The target is the CRISPR-associated endonuclease Cas2 from Selenomonas.

Target sequence: MKFLIGYDIAGNRARSRVAKYLEGKAYRIQYSVFLFDGTEREAQEIRAALLALTEAEEGRALFMAPMCEACSARIWKVGKMKEEAEVFIVA

Starting antibody Fv, with VH and VL each numbered sequentially: VH: QVQLVQSGAEVKKPGASVKVSCKASGYNFNDHVLHWVRQAPGQRPEWMGWIYPVNGVTKYSQKFQDRVNLTRDTSASTVFMELINLRFEDTAIYYCIRLYGNMPWGQGTLVTVSS VL: EIVLTQSPLSLPVTLGQPASISCRSSQDLDDDDGDSSLNWFQQRPGQSPRRLIYKASNRDSGVPDRFSGSGSGTDFTLRISRVEAEDIGVYYCMQNVDMSYTFGQGTRLEIK

Co-folded model of the target and the binder:
């Protein structure tokens, strides 16, 4: 199952720790956007870890969106992603 | 306003277990992990672990991982810390804590281990 | 496990004078970007601890500007530029590297 993960974090350290943590587990699509392909249990663990890693950050914003296979196949993207990825969601 | 309200003081014998509750209110439960820390008289605080109450994911201190269990009841907005095989050295005040923003601590729960 | 060692353990001060508290870590607390995972807490008599400083040098909201933190790597300092009566209590350093947390032994700040 695929999960789209994004964040907006002002502090450089917390932002770097989140990116480093996610680079070991997921594809980096944009600077602060990752695509994780894995189990619901793994996604739950990532969610809790992101909260712990950023707990000192005022005004942090985090999201994780699950995507079914049918929805993933319909994602629209333009341009070159930071890493090879199957999907990108345009706002 | 954020509040962390803990269960009352407990007196236990060595070898028993204790379960301390912490009811959280005044913030979005979805947004924060909760920590447990204890402080024995005249000693430094000791971090025991954290739980994300929404999904039950935990992380434990190596010192306590064999004896502590963190759980939750999401319908009651409550987390629990259970410590088994109690020793005299476990006599302490046990706090639940949110480490974000102004970092509210629970009022503390005194656990006394005596024979 | 990362061990934090504070000095002094007891610090008598005169009101209005500066105070300095040291914390030394058994391991480097800096990340690749040069930030430090070191926090300072104040515990007033009969109260729960309160965070004063995070990331070695950032004051928390509502903390008076007479409190400042400095240091990097393994050596960190909390300074109070002018001690007031309300500053009496125990001060702890705490590290939060890798989502694992430890505290220093505490420094008791006392009048005189």
């Amino acid at each position: 199952m695929k999960f789209l993960i994004g964040y907006d974090i002002a502090g450089n350290r917390a932002r770097s720790r989140v990116a480093k943590y996610l680079e070991g587990k997921a594809y980096r699509i944009q600077y602060s956007v990752f695509l994780f392909d894995g189990t619901e249990r793994e996604a739950q663990e990532i969610r809790a870890a992101l909260l712990a890693l950023t707990e000192a950050e005022e005004g942090r914003a985090l999201f994780m969106a699950p995507m079914c296979e049918a929805c993933s196949a319909r994602i629209w993207k333009v341009g070159k992603m930071k890493e090879e990825a199957e999907v990108f969601i345009v706002a | 306003q954020v509040q962390l309200v803990q269960s009352g003081a407990e007196v236990k014998k060595p070898g028993a277990s204790v379960k301390v509750s912490c009811k959280a209110s005044g913030y979005n439960f979805n947004d924060h992990v909760l920590h447990w820390v204890r402080q024995a008289p005249g000693q430094r605080p000791e971090w025991m672990g954290w739980i994300y109450p929404v999904n039950g994911v935990t992380k434990y201190s190596q010192k306590f991982q064999d004896r502590v269990n963190l759980t939750r009841d999401t319908s009651a907005s409550t987390v629990f810390m259970e410590l088994i095989n109690l020793r005299f050295e476990d006599t302490a005040i046990y706090y639940c804590i949110r480490l974000y923003g102004n970092m509210p601590w629970g009022q503390g729960t005194l656990v006394t281990v005596s024979s | 496990e990362i061990v934090l060692t504070q000095s002094p353990l007891s610090l008598p001060v005169t009101l209005g004078q500066p105070a300095s508290i040291s914390c030394r870590s058994s391991q480097d607390l800096d990340d690749d970007d040069g930030d430090s995972s070191l926090n300072w807490f104040q515990q007033r008599p009969g109260q729960s601890p309160r965070r004063l400083i995070y990331k070695a040098s950032n004051r928390d909201s509502g903390v008076p500007d007479r409190f400042s933190g400095s240091g990097s790597g393994t050596d960190f300092t909390l300074r109070i530029s002018r001690v007031e009566a309300e500053d009496i209590g125990v001060y702890y350093c705490m590290q939060n590297v890798d989502m694992s947390y430890t505290f220093g032994q505490g420094t008791r700040l006392e009048i005189k």

All structures and effects on binding described here are computed by a model rather than measured.

The first mutant, VH V57T in CDR-H2, is predicted to impair binding. The valine rests against the target's helical residues E45 and A48. Threonine is about the same size but swaps a methyl for a hydroxyl, which may suit that surface less well. The model cannot place this mutant reliably.

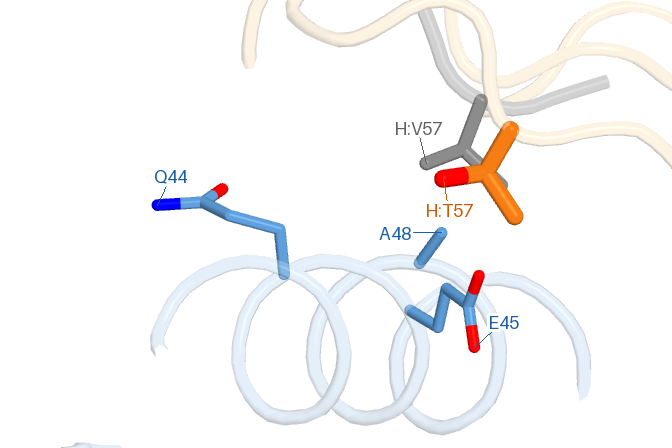
VH V57T beside target Q44, E45 and A48, with the old side chain in gray, the new one in orange and target residues in blue. Here and below, any dashes link polar atoms that lie close in one sampled model; the discussion ignores those that don't recur across predictions.

VL N96D with VL Y101D, both in CDR-L3, comes out behind the starting design in the prediction. VL N96 only grazes target R17, while VL Y101 hydrogen-bonds to target E55. No dependable pose emerges, but an aspartate at VL 101 would plausibly repel that glutamate.

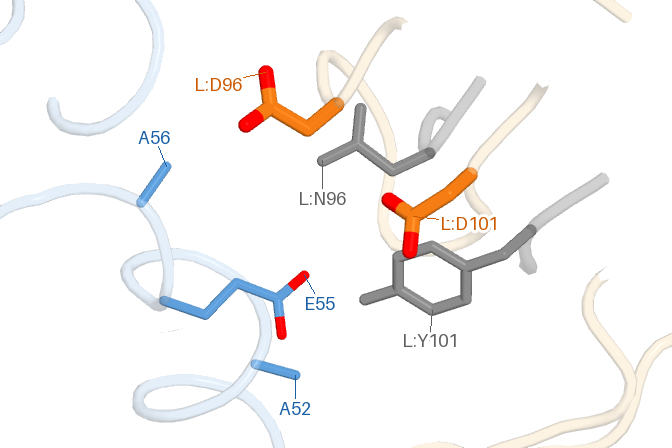
VL N96D and VL Y101D, with target A52, E55 and A56.

With VH D31W in CDR-H1 and VL D98Y in CDR-L3, the modelled interaction gets weaker. Beforehand, VH D31 makes a backbone hydrogen bond to target R60, and VL D98 brushes target R17. Trading two acids near arginines for bulky rings may be unfavorable, though the new arrangement is uncertain.

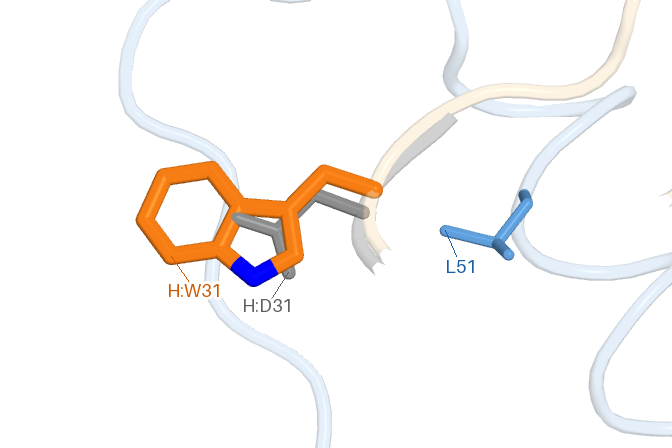
VH D31W, shown with target L51.

VH V57L is expected to be a weaker binder than the starting design. Leucine keeps the greasy character of the valine lying on target E45 and A48, yet yields no trustworthy pose. Since threonine also falls behind, the site seems to prefer a side chain that is both compact and nonpolar.

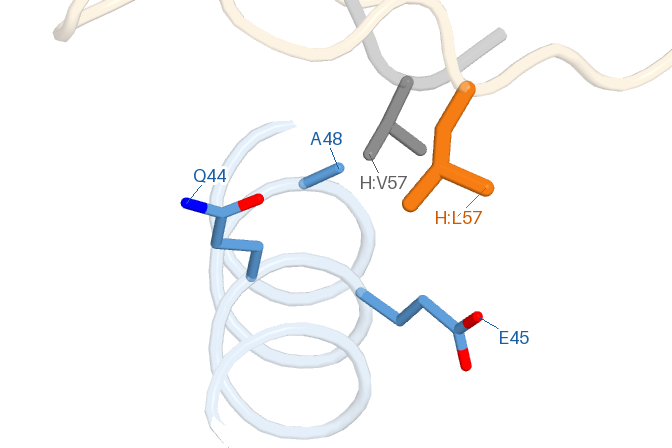
VH V57L, with target Q44, E45 and A48.

VH Y52I in CDR-H2 is predicted to improve binding and becomes the running best. The tyrosine lies against target A48 and L51, whereas isoleucine covers A48 and A52, and the pose shifts. VH D31 gains a salt bridge to target R47, VH V33 reaches target E55, and VH V54 meets target A48. In exchange, VH W50 leaves both alanines and VH N55 loses its hydrogen bond to the backbone of target Q44. A smaller aliphatic side chain may let the loop settle better on this alanine-bearing helix face.

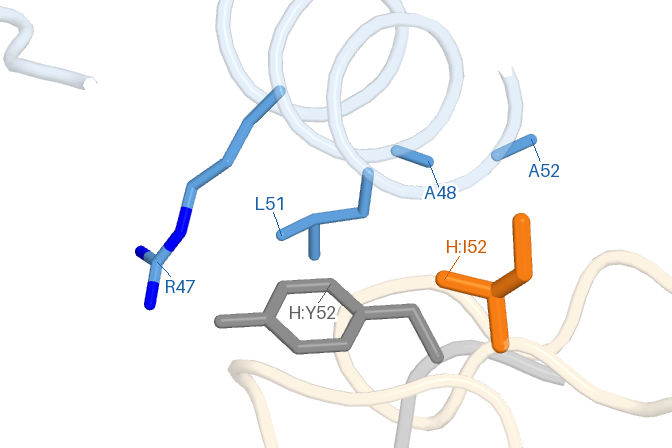
VH Y52I, with target R47, A48, L51 and A52.

Adding VH Y100W in CDR-H3 and VL D31Y in CDR-L1 makes the modelled interaction much weaker. In the running best, VH Y100 nestles against target E58 and R60 and hydrogen-bonds to the G59 backbone, while VL D31 sits against target R13. The mutant cannot be positioned with confidence. Losing the tyrosine hydroxyl or the acid beside the arginine could explain the drop, but the two are not separated.

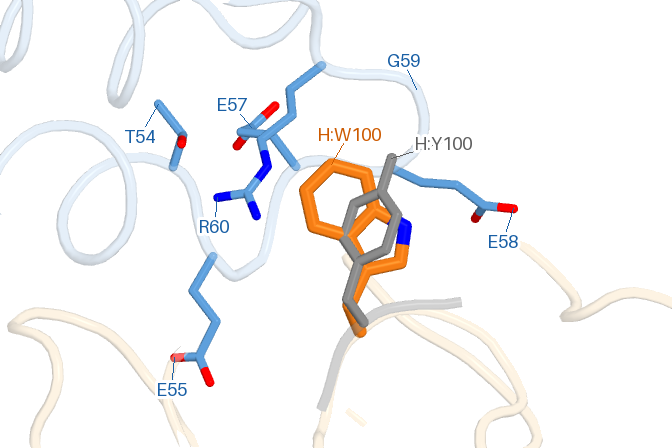
VH Y100W among target T54, E55, E57, E58, G59 and R60.

VH V33I in CDR-H1 together with VH M103Y in CDR-H3 comes out ahead in the prediction, and both changes carry forward. The valine touches only target E55, while isoleucine also reaches L51 and A52. VH 103 has no lasting target contact before or after. Nearby, VH Y100 gains packing with target E55, while VL M99 loses its contact with that residue and VL Y101 its hydrogen bond to it. Fuller coverage of the helix is a plausible cause, although an indirect contribution from VH M103Y remains possible.

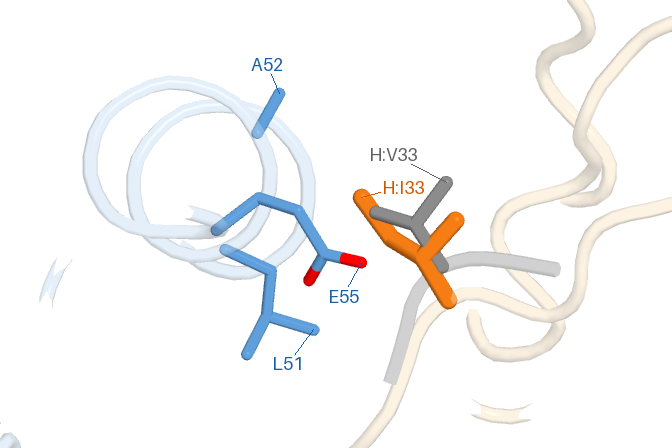
VH V33I, with target L51, A52 and E55.

The combination of VH L99F in CDR-H3 and VL D98Y is predicted to impair binding severely. VH L99 only skims target E55 and E58, but VL D98 by now forms salt bridges with target R13 and R17. Tyrosine cannot supply that charge, and phenylalanine might crowd the interface. Without a reliable mutant structure, both explanations are conjecture.

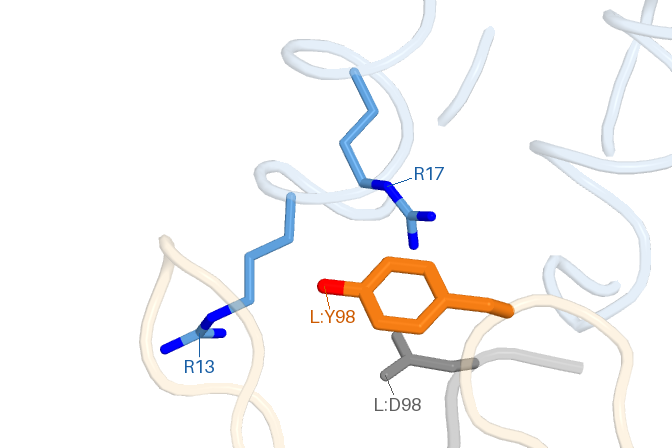
VL D98Y, with target R13 and R17.

VH H35F in CDR-H1 plus VL D31E falls far behind the running best in the prediction. VH H35 hydrogen-bonds to target E55, which a phenylalanine side chain cannot do. VL D31E keeps the charge next to target R13 but lengthens the side chain. Depriving E55 of a polar partner seems the likelier cost, though neither change is tested alone and the new pose is unresolved.

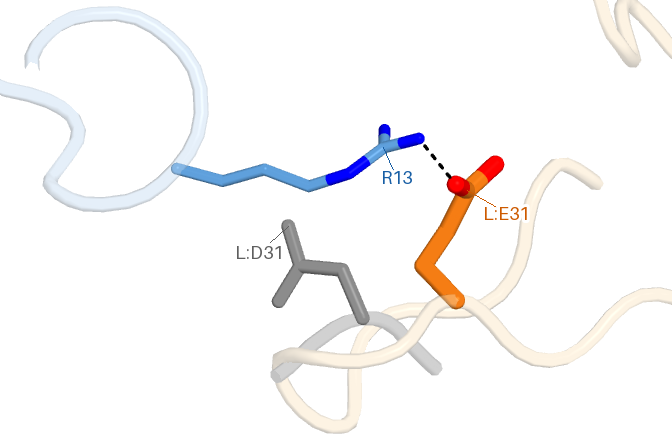
VL D31E, shown with target R13.

The CDR-L1 mutant carrying VL D32S and VL D33L is expected to be a weaker binder. VL 32 makes no persistent contact in either design. VL D33 leans on target N12 and hydrogen-bonds to the backbone of N12 and R13, whereas leucine merely rests against R13. VL M99 regains target E55, and VH V54 leaves target Q44. Exposed backbone probably suits a hydrogen-bond acceptor better than a hydrocarbon.

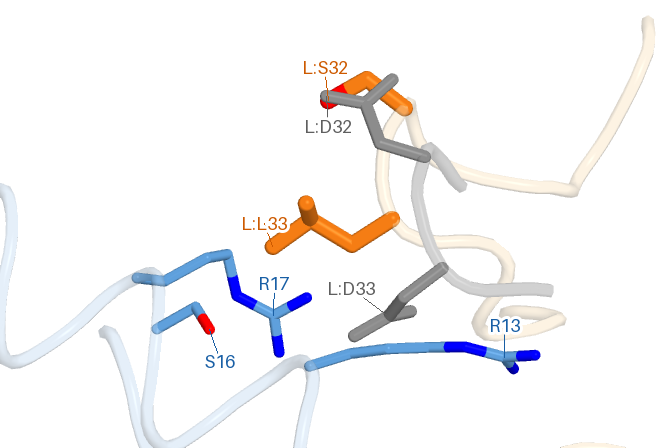
VL D33L and VL D32S with target R13, S16 and R17, the old binder overlaid on the new pose.

With VH G101H in CDR-H3, the modelled interaction weakens. The glycine backbone hydrogen-bonds to target E58, which histidine hardly contacts. The hydrogen bonds from VH H32 to target R60 and from VH Y100 to the backbone of target G59 also disappear. A side chain here apparently disturbs the fit against the whole target loop.

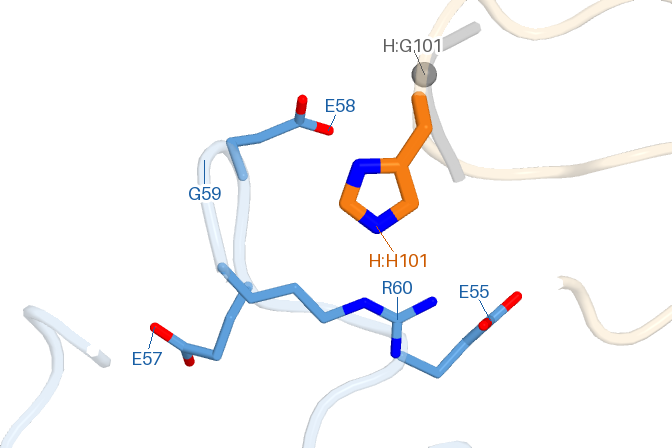
VH G101H, with target E55, E57, E58, G59 and R60.

VH G101K, at the same position, comes out far behind in the prediction. Despite its opposite charge, lysine only grazes target E58. The same hydrogen bonds vanish as with histidine, along with one from VH Y100 to the backbone of target R60. New hydrogen bonds join VH Y100 to the target's E58 backbone and VL Y101 to target E55, and VL M99 meets target L53, but these do not compensate. Both results suggest that glycine's small size or backbone freedom matters more here than charge pairing.

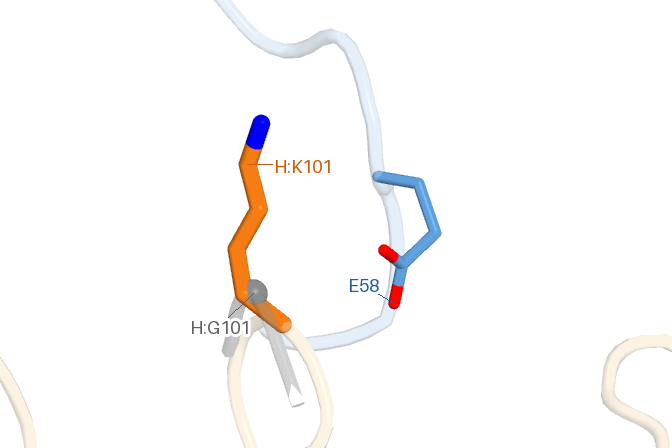
VH G101K, shown with target E58.

VL K55H in CDR-L2 is predicted to impair binding. The lysine's salt bridge with target E57 becomes a hydrogen bond. VH I33 also loses touch with target L51, while VL M99 picks up target E55. Histidine is shorter and mostly neutral, so it is probably a poorer partner for the glutamate.

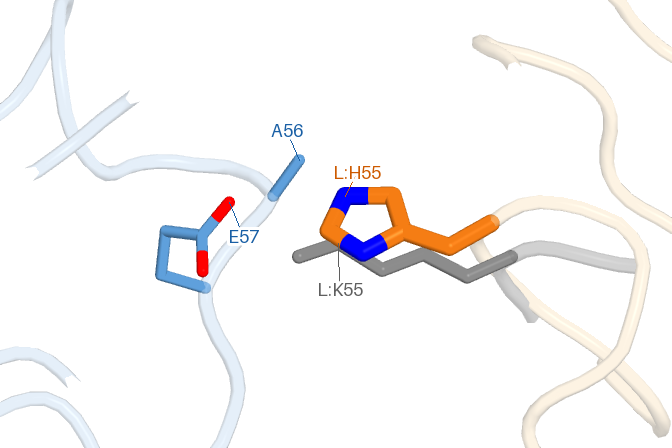
VL K55H, with target A56 and E57.

Pairing VL D33Y with VL K55Q gives what is expected to be a weaker binder. The tyrosine spreads over target N12, R13 and S16 and hydrogen-bonds to S16, but gives up the aspartate's bonds to the target backbone. Glutamine, like histidine, reduces the salt bridge with target E57 to a hydrogen bond. Target E55 gains VL M99 as a neighbor and loses VH Y100. Broader contact apparently does not repay the loss of specific polar pairings.

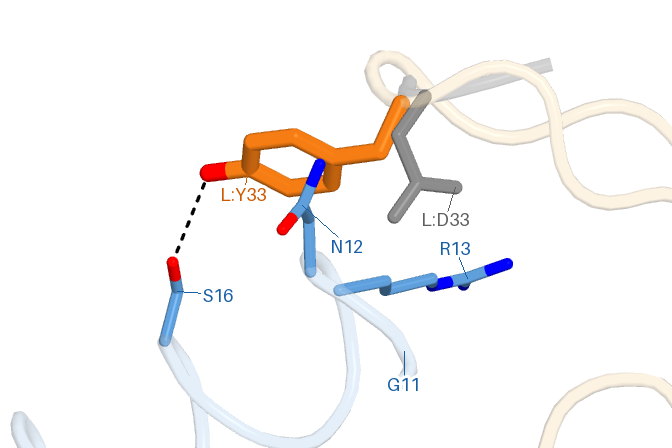
VL D33Y, with target G11, N12, R13 and S16.

When VH D31V is combined with VL D31Y, the modelled interaction gets far weaker. The VH aspartate forms a salt bridge with target R47, and the VL aspartate lies against target R13. The model finds no convincing placement once both acids are gone. Every mutant altering VL D31 fares very poorly, which hints that this aspartate matters, but each also carries a second change.

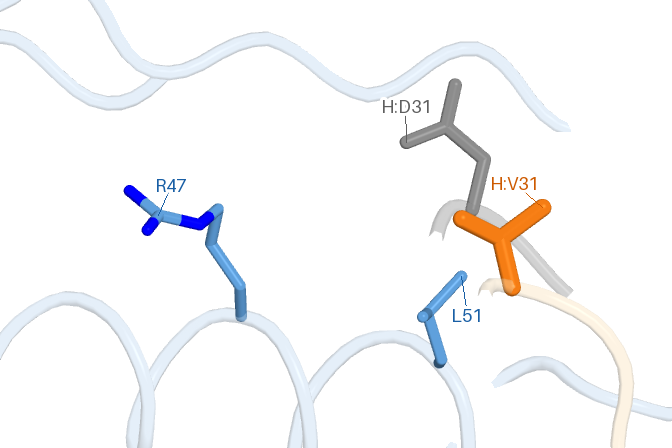
VH D31V, with target R47 and L51.

VH N102G in CDR-H3 with VL Y101R is predicted to improve binding, and both changes join the running best. VL Y101 by now scarcely reaches target E55, whereas arginine forms a salt bridge with it. VH N102 has no stable target contact, and glycine just brushes target E58. VH H35 adds packing against target E55. Lost are the VH D31 salt bridge to target R47, the VH V54 contact with target Q44, and the VH Y100 bond to the backbone of target R60. The new charge pair is a likely contributor, consistent with the earlier setback involving aspartate at VL 101, though the glycine may also help.

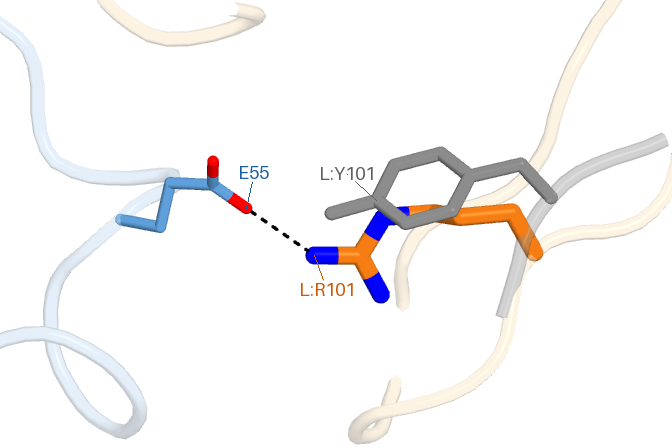
VL Y101R, shown with target E55.

This mutant is the overall best and comes out far ahead of the starting design in the prediction, with a confidently modelled interface. It carries VH V33I, Y52I, N102G and M103Y, plus VL Y101R.

Final sequence: VH: QVQLVQSGAEVKKPGASVKVSCKASGYNFNDHILHWVRQAPGQRPEWMGWIIPVNGVTKYSQKFQDRVNLTRDTSASTVFMELINLRFEDTAIYYCIRLYGGYPWGQGTLVTVSS VL: EIVLTQSPLSLPVTLGQPASISCRSSQDLDDDDGDSSLNWFQQRPGQSPRRLIYKASNRDSGVPDRFSGSGSGTDFTLRISRVEAEDIGVYYCMQNVDMSRTFGQGTRLEIK

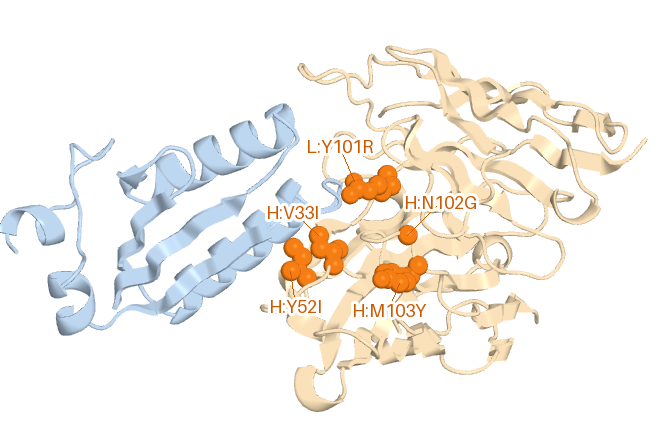
The whole final complex, with the target in pale blue, the binder in pale orange and side chains that differ from the start as orange spheres.

Against this target, the predictions favor aliphatic side chains on the helix bearing A48, A52 and L53, supplied by VH I33, I52 and V54 and by VL M99. They favor hydrogen-bond donors and positive charges at the neighboring acidic loop: VH H35 and VL R101 for target E55, VL K55 for target E57, and framework VL R51 for target E58. That loop is also held by the ring and hydrogen bonding of VH Y100, the backbone of VH G101, and the bond from VH H32 to target R60. Around target N12, R13 and R17, the preferred charge reverses, with aspartates at VL 31, 33 and 98.

Single changes argue against bulky side chains at VH 101, threonine or leucine at VH 57, and giving up the positive charge at VL 55. With less certainty, because the changes come in pairs, the predictions also disfavor replacing those VL aspartates, enlarging VH L99 or Y100, and facing target E55 with phenylalanine at VH 35 or an acid at VL 101.